User: The target is a PHP domain protein from Bacillota.

Target sequence: MIYLDLHTHTVVSGHAYSTLNENIAAAKENGLTIYGVSDHTPKMPGSTHLFYFRNLHVVPEFVQGIRVLKGAELNVLDVEGHVDLDESTLKMLDYAIASLHVPCFGTEHTEAENTQAMINAVQNPYVKILGHPDDSRYPIDQEAVVLACKATHTLVEVNNSSMNPKSSRVGGRENMLGMLRYCKQHGVPVLFGSDAHYCDAIGRFQRCEEVCAAAEFPASLIVNSNPELIFEYFNLKVE

Starting nanobody, numbered sequentially along its chain: DVQLQASGGGSVQAGGSLRLSCVASQNIDDNFVVGWYRQVPGSQRERVALIVLSVTDYAGSVEGRFTISRDNAKNSIYLQMNNLKPEDSAVYYCRALNGRLYWGQGTQVTVSS

Model: Every structure and outcome here reflects a computed view of the interface, not a laboratory measurement.

User: What does Ser54Lys/Gly99Ser do to the nanobody?

Model: Ser54 in CDR2 grazes target Ala151, and Gly99 in CDR3 makes a backbone hydrogen bond to target Gln116. Predicted binding is essentially unchanged, so the starting design remains the parent. Lys54 finds no steady partner and Ser99 only brushes the target around Gln116, so neither seems to add much.

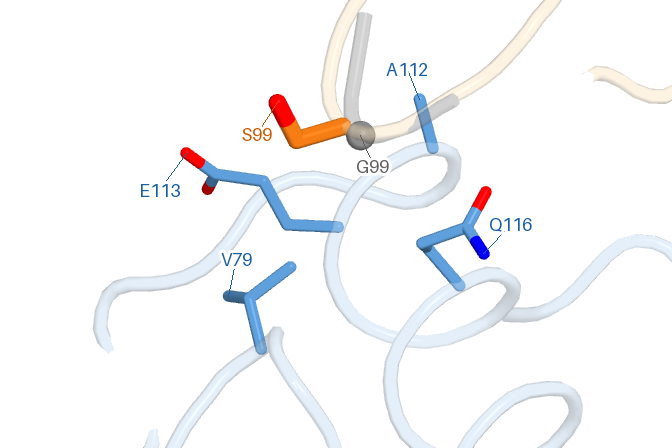
Gly99Ser near target Val79, Ala112, Glu113 and Gln116, with the old side chain gray, the new one orange and target residues blue. The close-ups each come from a single predicted structure, whose polar contacts are dashed; the text follows the consensus of the predictions, so the two can differ.

User: How about Val33Met/Asn98Gln?

Model: Val33 in CDR1 lightly touches target Ile119, while Asn98 in CDR3 hydrogen-bonds to target Gln116. The pair is predicted to impair binding severely. Met33 reaches target Ala144 and Gln98 makes a backbone hydrogen bond to Gln116, but binder Asn31 loses its bond to target Gln123. Either longer side chain might disturb the fit.

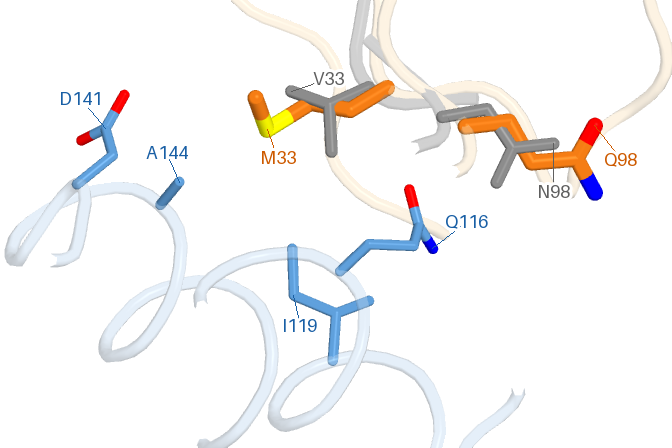
Val33Met/Asn98Gln with target Gln116, Ile119, Asp141 and Ala144.

User: And Leu97Tyr?

Model: Leu97 in CDR3 rests against target Ala112 and Thr115. Predicted binding is improved, and this mutant becomes the parent. Tyr97 keeps both contacts, while binder Asn31 gains a backbone hydrogen bond to target Gln116 and binder Leu53 meets target Ile119. The larger ring may seat the nanobody better along this helix.

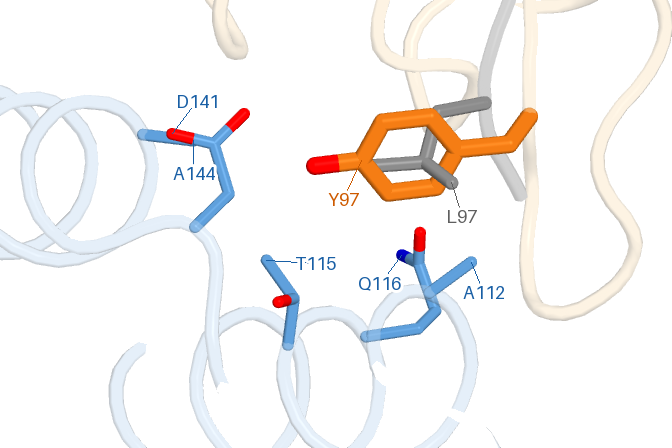
Leu97Tyr beside target Ala112, Thr115, Gln116 and Asp141.

User: What happens with Val55Glu/Gly99Ala?

Model: Val55 in CDR2 contacts target Leu147 and Ala151, and Gly99 now only skims the area around target Gln116. Together the mutations are predicted to improve binding, and both carry forward. Glu55 keeps valine's contacts and adds a salt bridge to target Lys150, Ala99 settles against Gln116, and binder Leu50 gains contact with target Glu143 and Leu147. The charge pair, the closer packing or both could account for the gain.

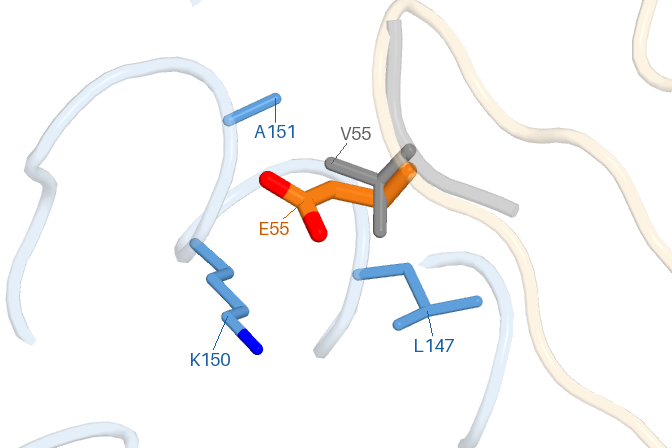
Val55Glu with target Leu147, Lys150 and Ala151.

User: What about Tyr97Asn/Ala99Val?

Model: In this parent, Tyr97 lies against target Ala112 and Thr115 and hydrogen-bonds to Asp141, while Ala99 touches target Gln116. Predicted binding is sharply reduced. Asn97 keeps none of tyrosine's contacts, and although Val99 adds target Val79, binder Leu50 loses its packing. Removing the ring, crowding position 99 or both may be responsible.

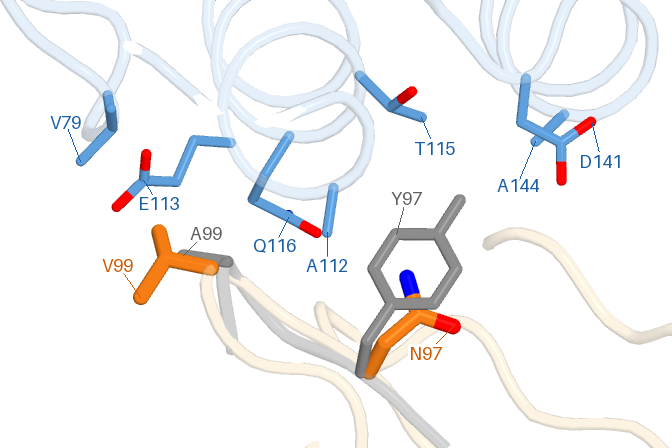
Tyr97Asn/Ala99Val among target Val79, Ala112, Thr115, Gln116 and Asp141.

User: How does Leu50Ile/Leu53Ala fare?

Model: Both leucines sit in CDR2, with Leu50 against target Glu143 and Leu147, and Leu53 against target Gln123, Ala148 and Ala151. This mutant is predicted to impair binding greatly. It cannot be placed reliably on the target, so its contacts are unknown. Reshaping one leucine while shortening the other plausibly removes too much hydrophobic support.

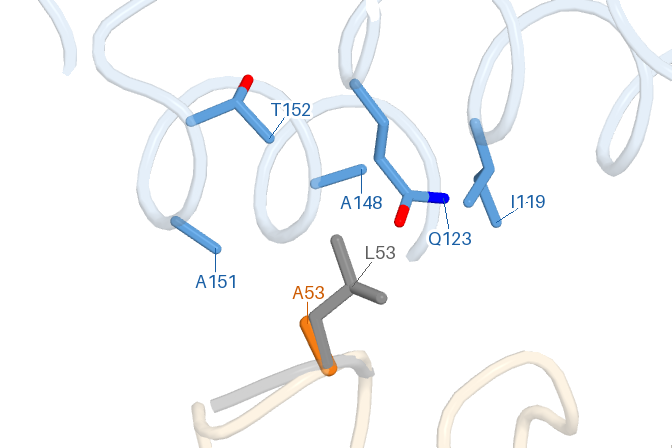
Leu53Ala, laid onto the parent's pose, with target Ile119, Gln123, Ala148 and Ala151.

User: What does Asp30Gly/Asp57Gly do?

Model: Asp30 in CDR1 has no steady target contact. Asp57 in CDR2 touches target His186 and hydrogen-bonds to Gln185, but also lies against the negatively charged Glu143. Predicted binding is improved, making this the new parent. Gly30 stays out of contact, Gly57 only grazes the surface, and binder Leu50 adds target Ala144. Relief of charge repulsion is a likely reason, though the two mutations' effects cannot be separated.

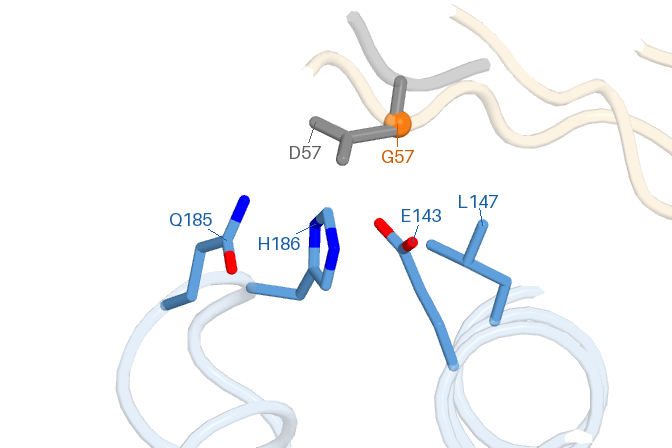
Asp57Gly near target Glu143, Leu147, Gln185 and His186.

User: And Leu53Ile/Gly57Leu?

Model: Leu53 contacts target Gln123, Ala148 and Ala151, while Gly57 skims target Glu143, Leu147 and His186. Predicted binding is much reduced. Ile53 adds target Ile119 and Leu57 presses against Glu143 and Leu147, yet binder Leu50 loses Glu143 and binder Asn31 loses its bonds to target Asn120 and Gln123. The new packing may come at the expense of the surrounding fit.

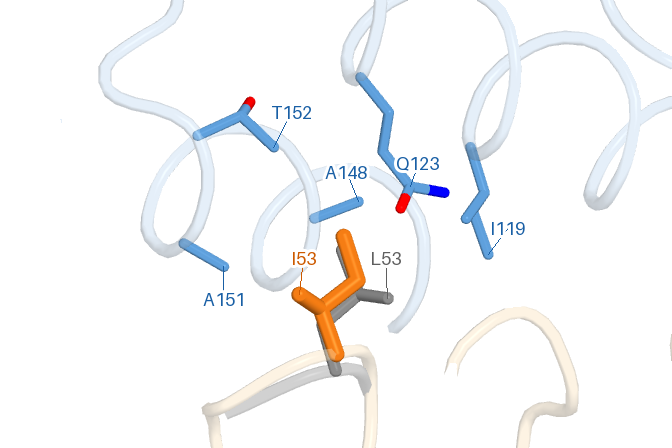
Leu53Ile with target Ile119, Gln123, Ala148 and Ala151.

User: What is the effect of Leu50Arg/Asn98Ala?

Model: Leu50 lies across target Glu143, Ala144 and Leu147, and Asn98 hydrogen-bonds to target Gln116. The combination is predicted to impair binding heavily. Arg50 forms salt bridges with target Asp141 and Glu143, but Ala98 loses the hydrogen bond and binder Ala99 slips off Gln116. The added charge pairs apparently cannot make up for what is lost at the two sites.

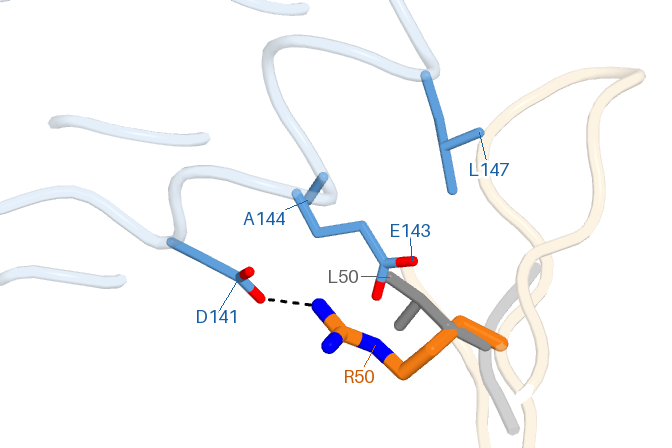
Leu50Arg beside target Asp141, Glu143, Ala144 and Leu147.

User: How about Leu53Tyr?

Model: Leu53 nestles against target Gln123, Ala148 and Ala151. Predicted binding stays about the same, and the parent is kept. Tyr53 extends to target Thr152 and hydrogen-bonds to the backbone of Ile119, while binder Asn31 loses its bonds to target Asn120 and Gln123. The gains and losses may cancel.

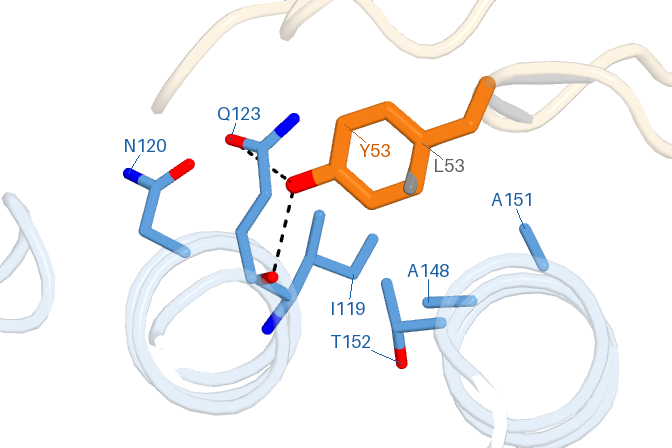
Leu53Tyr among target Ile119, Asn120, Gln123, Ala148 and Thr152.

User: What does Val52Thr do?

Model: Val52 in CDR2 occupies a nonpolar patch formed by target Ile119, Ala144, Leu147 and Ala148. Predicted binding is greatly reduced. The nanobody shifts position, leaving Thr52 without a steady contact. Threonine is close to valine in shape, so the likely cost is placing a hydroxyl among nonpolar groups that cannot hydrogen-bond to it.

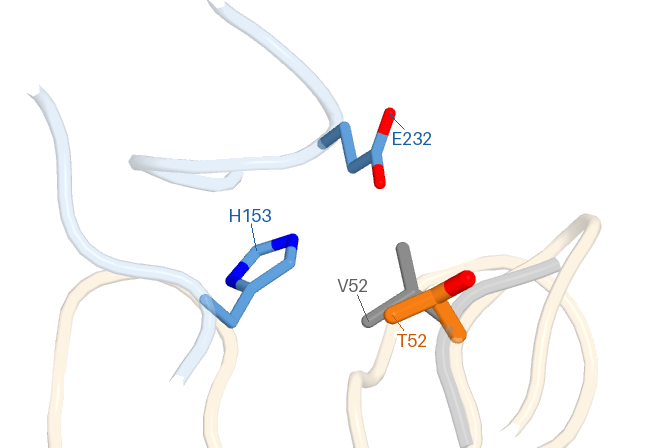
Val52Thr, with the parent laid onto the new pose, and target His153 and Glu232.

User: And Val33Asn/Tyr97Ser?

Model: Val33 brushes target Gln116, Ile119 and Ala144, while Tyr97 engages target Ala112, Thr115 and Asp141. Predicted binding is roughly unchanged, so the parent stays. Ser97 gives up the ring's contacts and binder Asn31 loses its hydrogen bonds, but Asn33 bonds to Gln116 and binder Leu101 meets Ala112. These replacements may compensate, suggesting that tyrosine is dispensable in some settings.

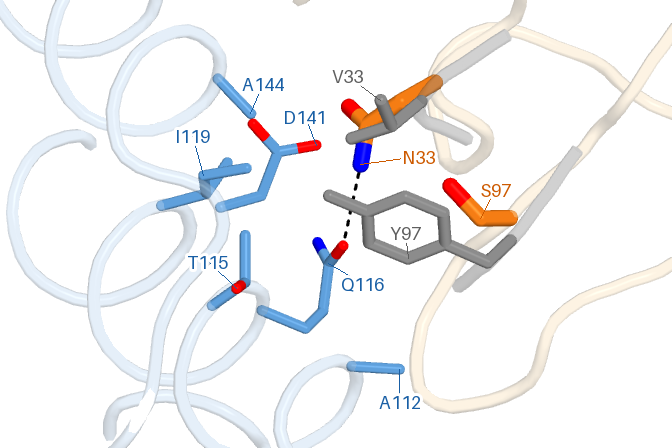
Val33Asn/Tyr97Ser with target Ala112, Thr115, Gln116, Ile119 and Asp141.

User: What happens with Gly57Pro?

Model: Gly57 makes only glancing contact with target Glu143, Leu147 and His186. Proline is predicted to impair binding severely. It rests on Leu147 and His186, but binder Leu50 loses Glu143, framework Arg47 loses its salt bridge to target Asp141, and binder Asn31 loses its bond to target Asn120. Its bulk or rigid backbone may displace the neighboring interface.

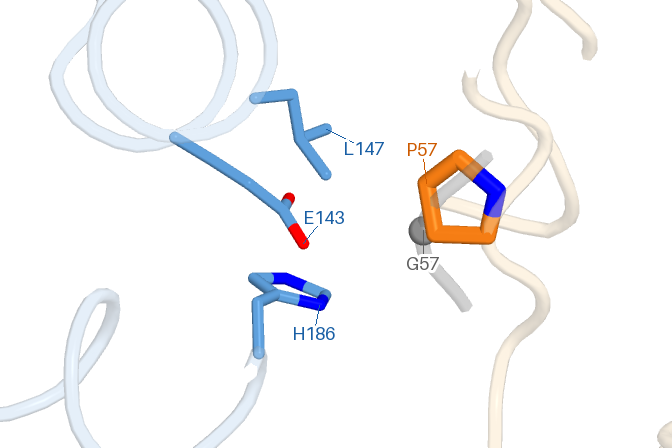
Gly57Pro near target Glu143, Leu147 and His186.

User: What about Glu55Ala?

Model: Glu55 contacts target Leu147 and Ala151 and pairs with Lys150. Predicted binding hardly changes, and the parent keeps glutamate. Ala55 retains only Leu147, and binder Asn98 loses its bond to target Gln116. The salt bridge therefore seems to contribute little, perhaps because water competes for both charges.

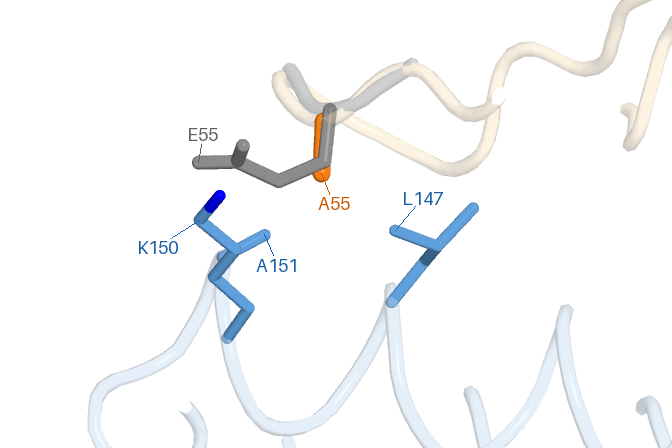
Glu55Ala beside target Leu147, Lys150 and Ala151.

User: How does Thr56Gln/Asn98Val fare?

Model: Thr56 in CDR2 grazes target Leu147 and His186, and Asn98 hydrogen-bonds to target Gln116. Predicted binding is reduced. Gln56 remains peripheral, while Val98 touches Gln116 without a hydrogen bond, and binder Asn31 and Ala99 lose their holds on that residue. A looser network around Gln116 is a plausible cause.

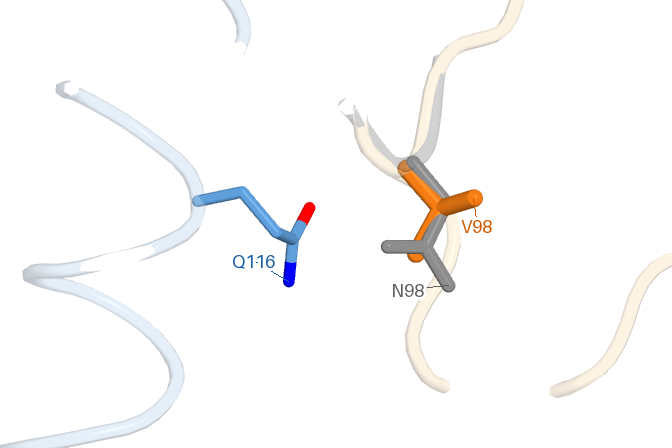
Asn98Val with target Gln116.

User: And Gly57Tyr?

Model: Gly57 sits just within reach of target Glu143, Leu147 and His186. With tyrosine there, predicted binding is strongly reduced. The ring leans on Glu143 and His186, while binder Leu50 loses Glu143 and Leu147, and binder Asn98 loses its bond to target Gln116. A large side chain here probably props the surfaces apart.

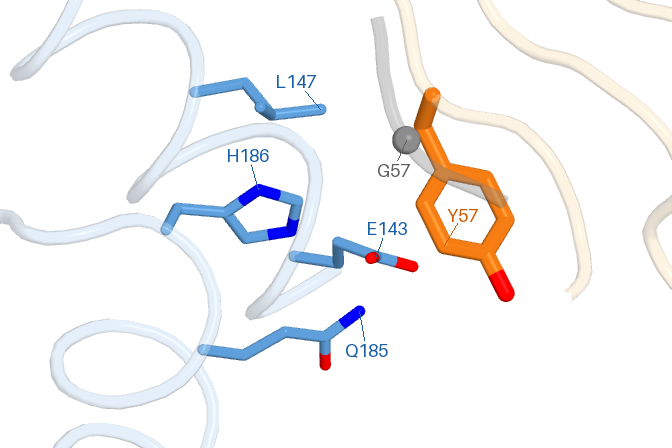
Gly57Tyr among target Glu143, Leu147, Gln185 and His186.

User: What does Val33Met/Glu55Phe do?

Model: Val33 lightly touches target Gln116, Ile119 and Ala144, while Glu55 lies along target Leu147, Lys150 and Ala151. The pair is predicted to impair binding greatly. Met33 reaches target Thr115, which binder Tyr97 loses, and Phe55 keeps the packing without the salt bridge. Since alanine at 55 also gives up that bridge with little effect, added bulk at either site is the likelier cause.

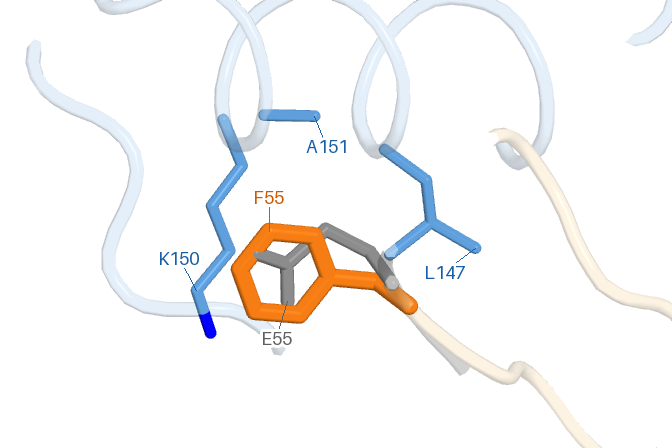
Glu55Phe with target Leu147, Lys150 and Ala151.

User: Which design comes out best, and what does this target want from a binder?

Model: The best carries Asp30Gly/Val55Glu/Asp57Gly/Leu97Tyr/Gly99Ala. Its predicted binding is greatly improved over the start, and its interface is modelled with confidence.

Final sequence: DVQLQASGGGSVQAGGSLRLSCVASQNIDGNFVVGWYRQVPGSQRERVALIVLSETGYAGSVEGRFTISRDNAKNSIYLQMNNLKPEDSAVYYCRAYNARLYWGQGTQVTVSS

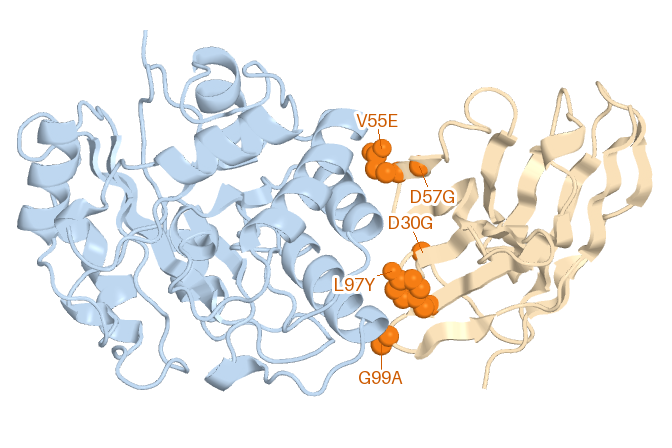
The whole final complex, with the target pale blue, the binder pale orange and side chains that differ from the start as orange spheres.

The predictions favor a hydrophobic CDR2 core, with binder Leu50, Val52 and Leu53 covering the target's helical surface around Ala144, Leu147, Ala148 and Ala151. The case for a nonpolar side chain is clearest at 52, while 53 also accepts tyrosine. Beside this core, binder Arg47 pairs with target Asp141 and Glu143, and binder Arg95 with Asp141, though no mutant tests these arginines.

In CDR3, they favor tyrosine over leucine at 97, with Asn98 and a small Ala99 against target Gln116. Every mutant replacing Asn98 has reduced predicted binding, although each carries a second mutation. Binder Asn31's hydrogen bonds appear replaceable, and position 55 does about equally well with glutamate or alanine.

At binder position 57, facing target Glu143, the predictions favor glycine. They argue against bulk or proline there and against a polar residue at 52. Less certainly, because the evidence comes from paired mutations, they also disfavor a negative charge at 57 and methionine at 33.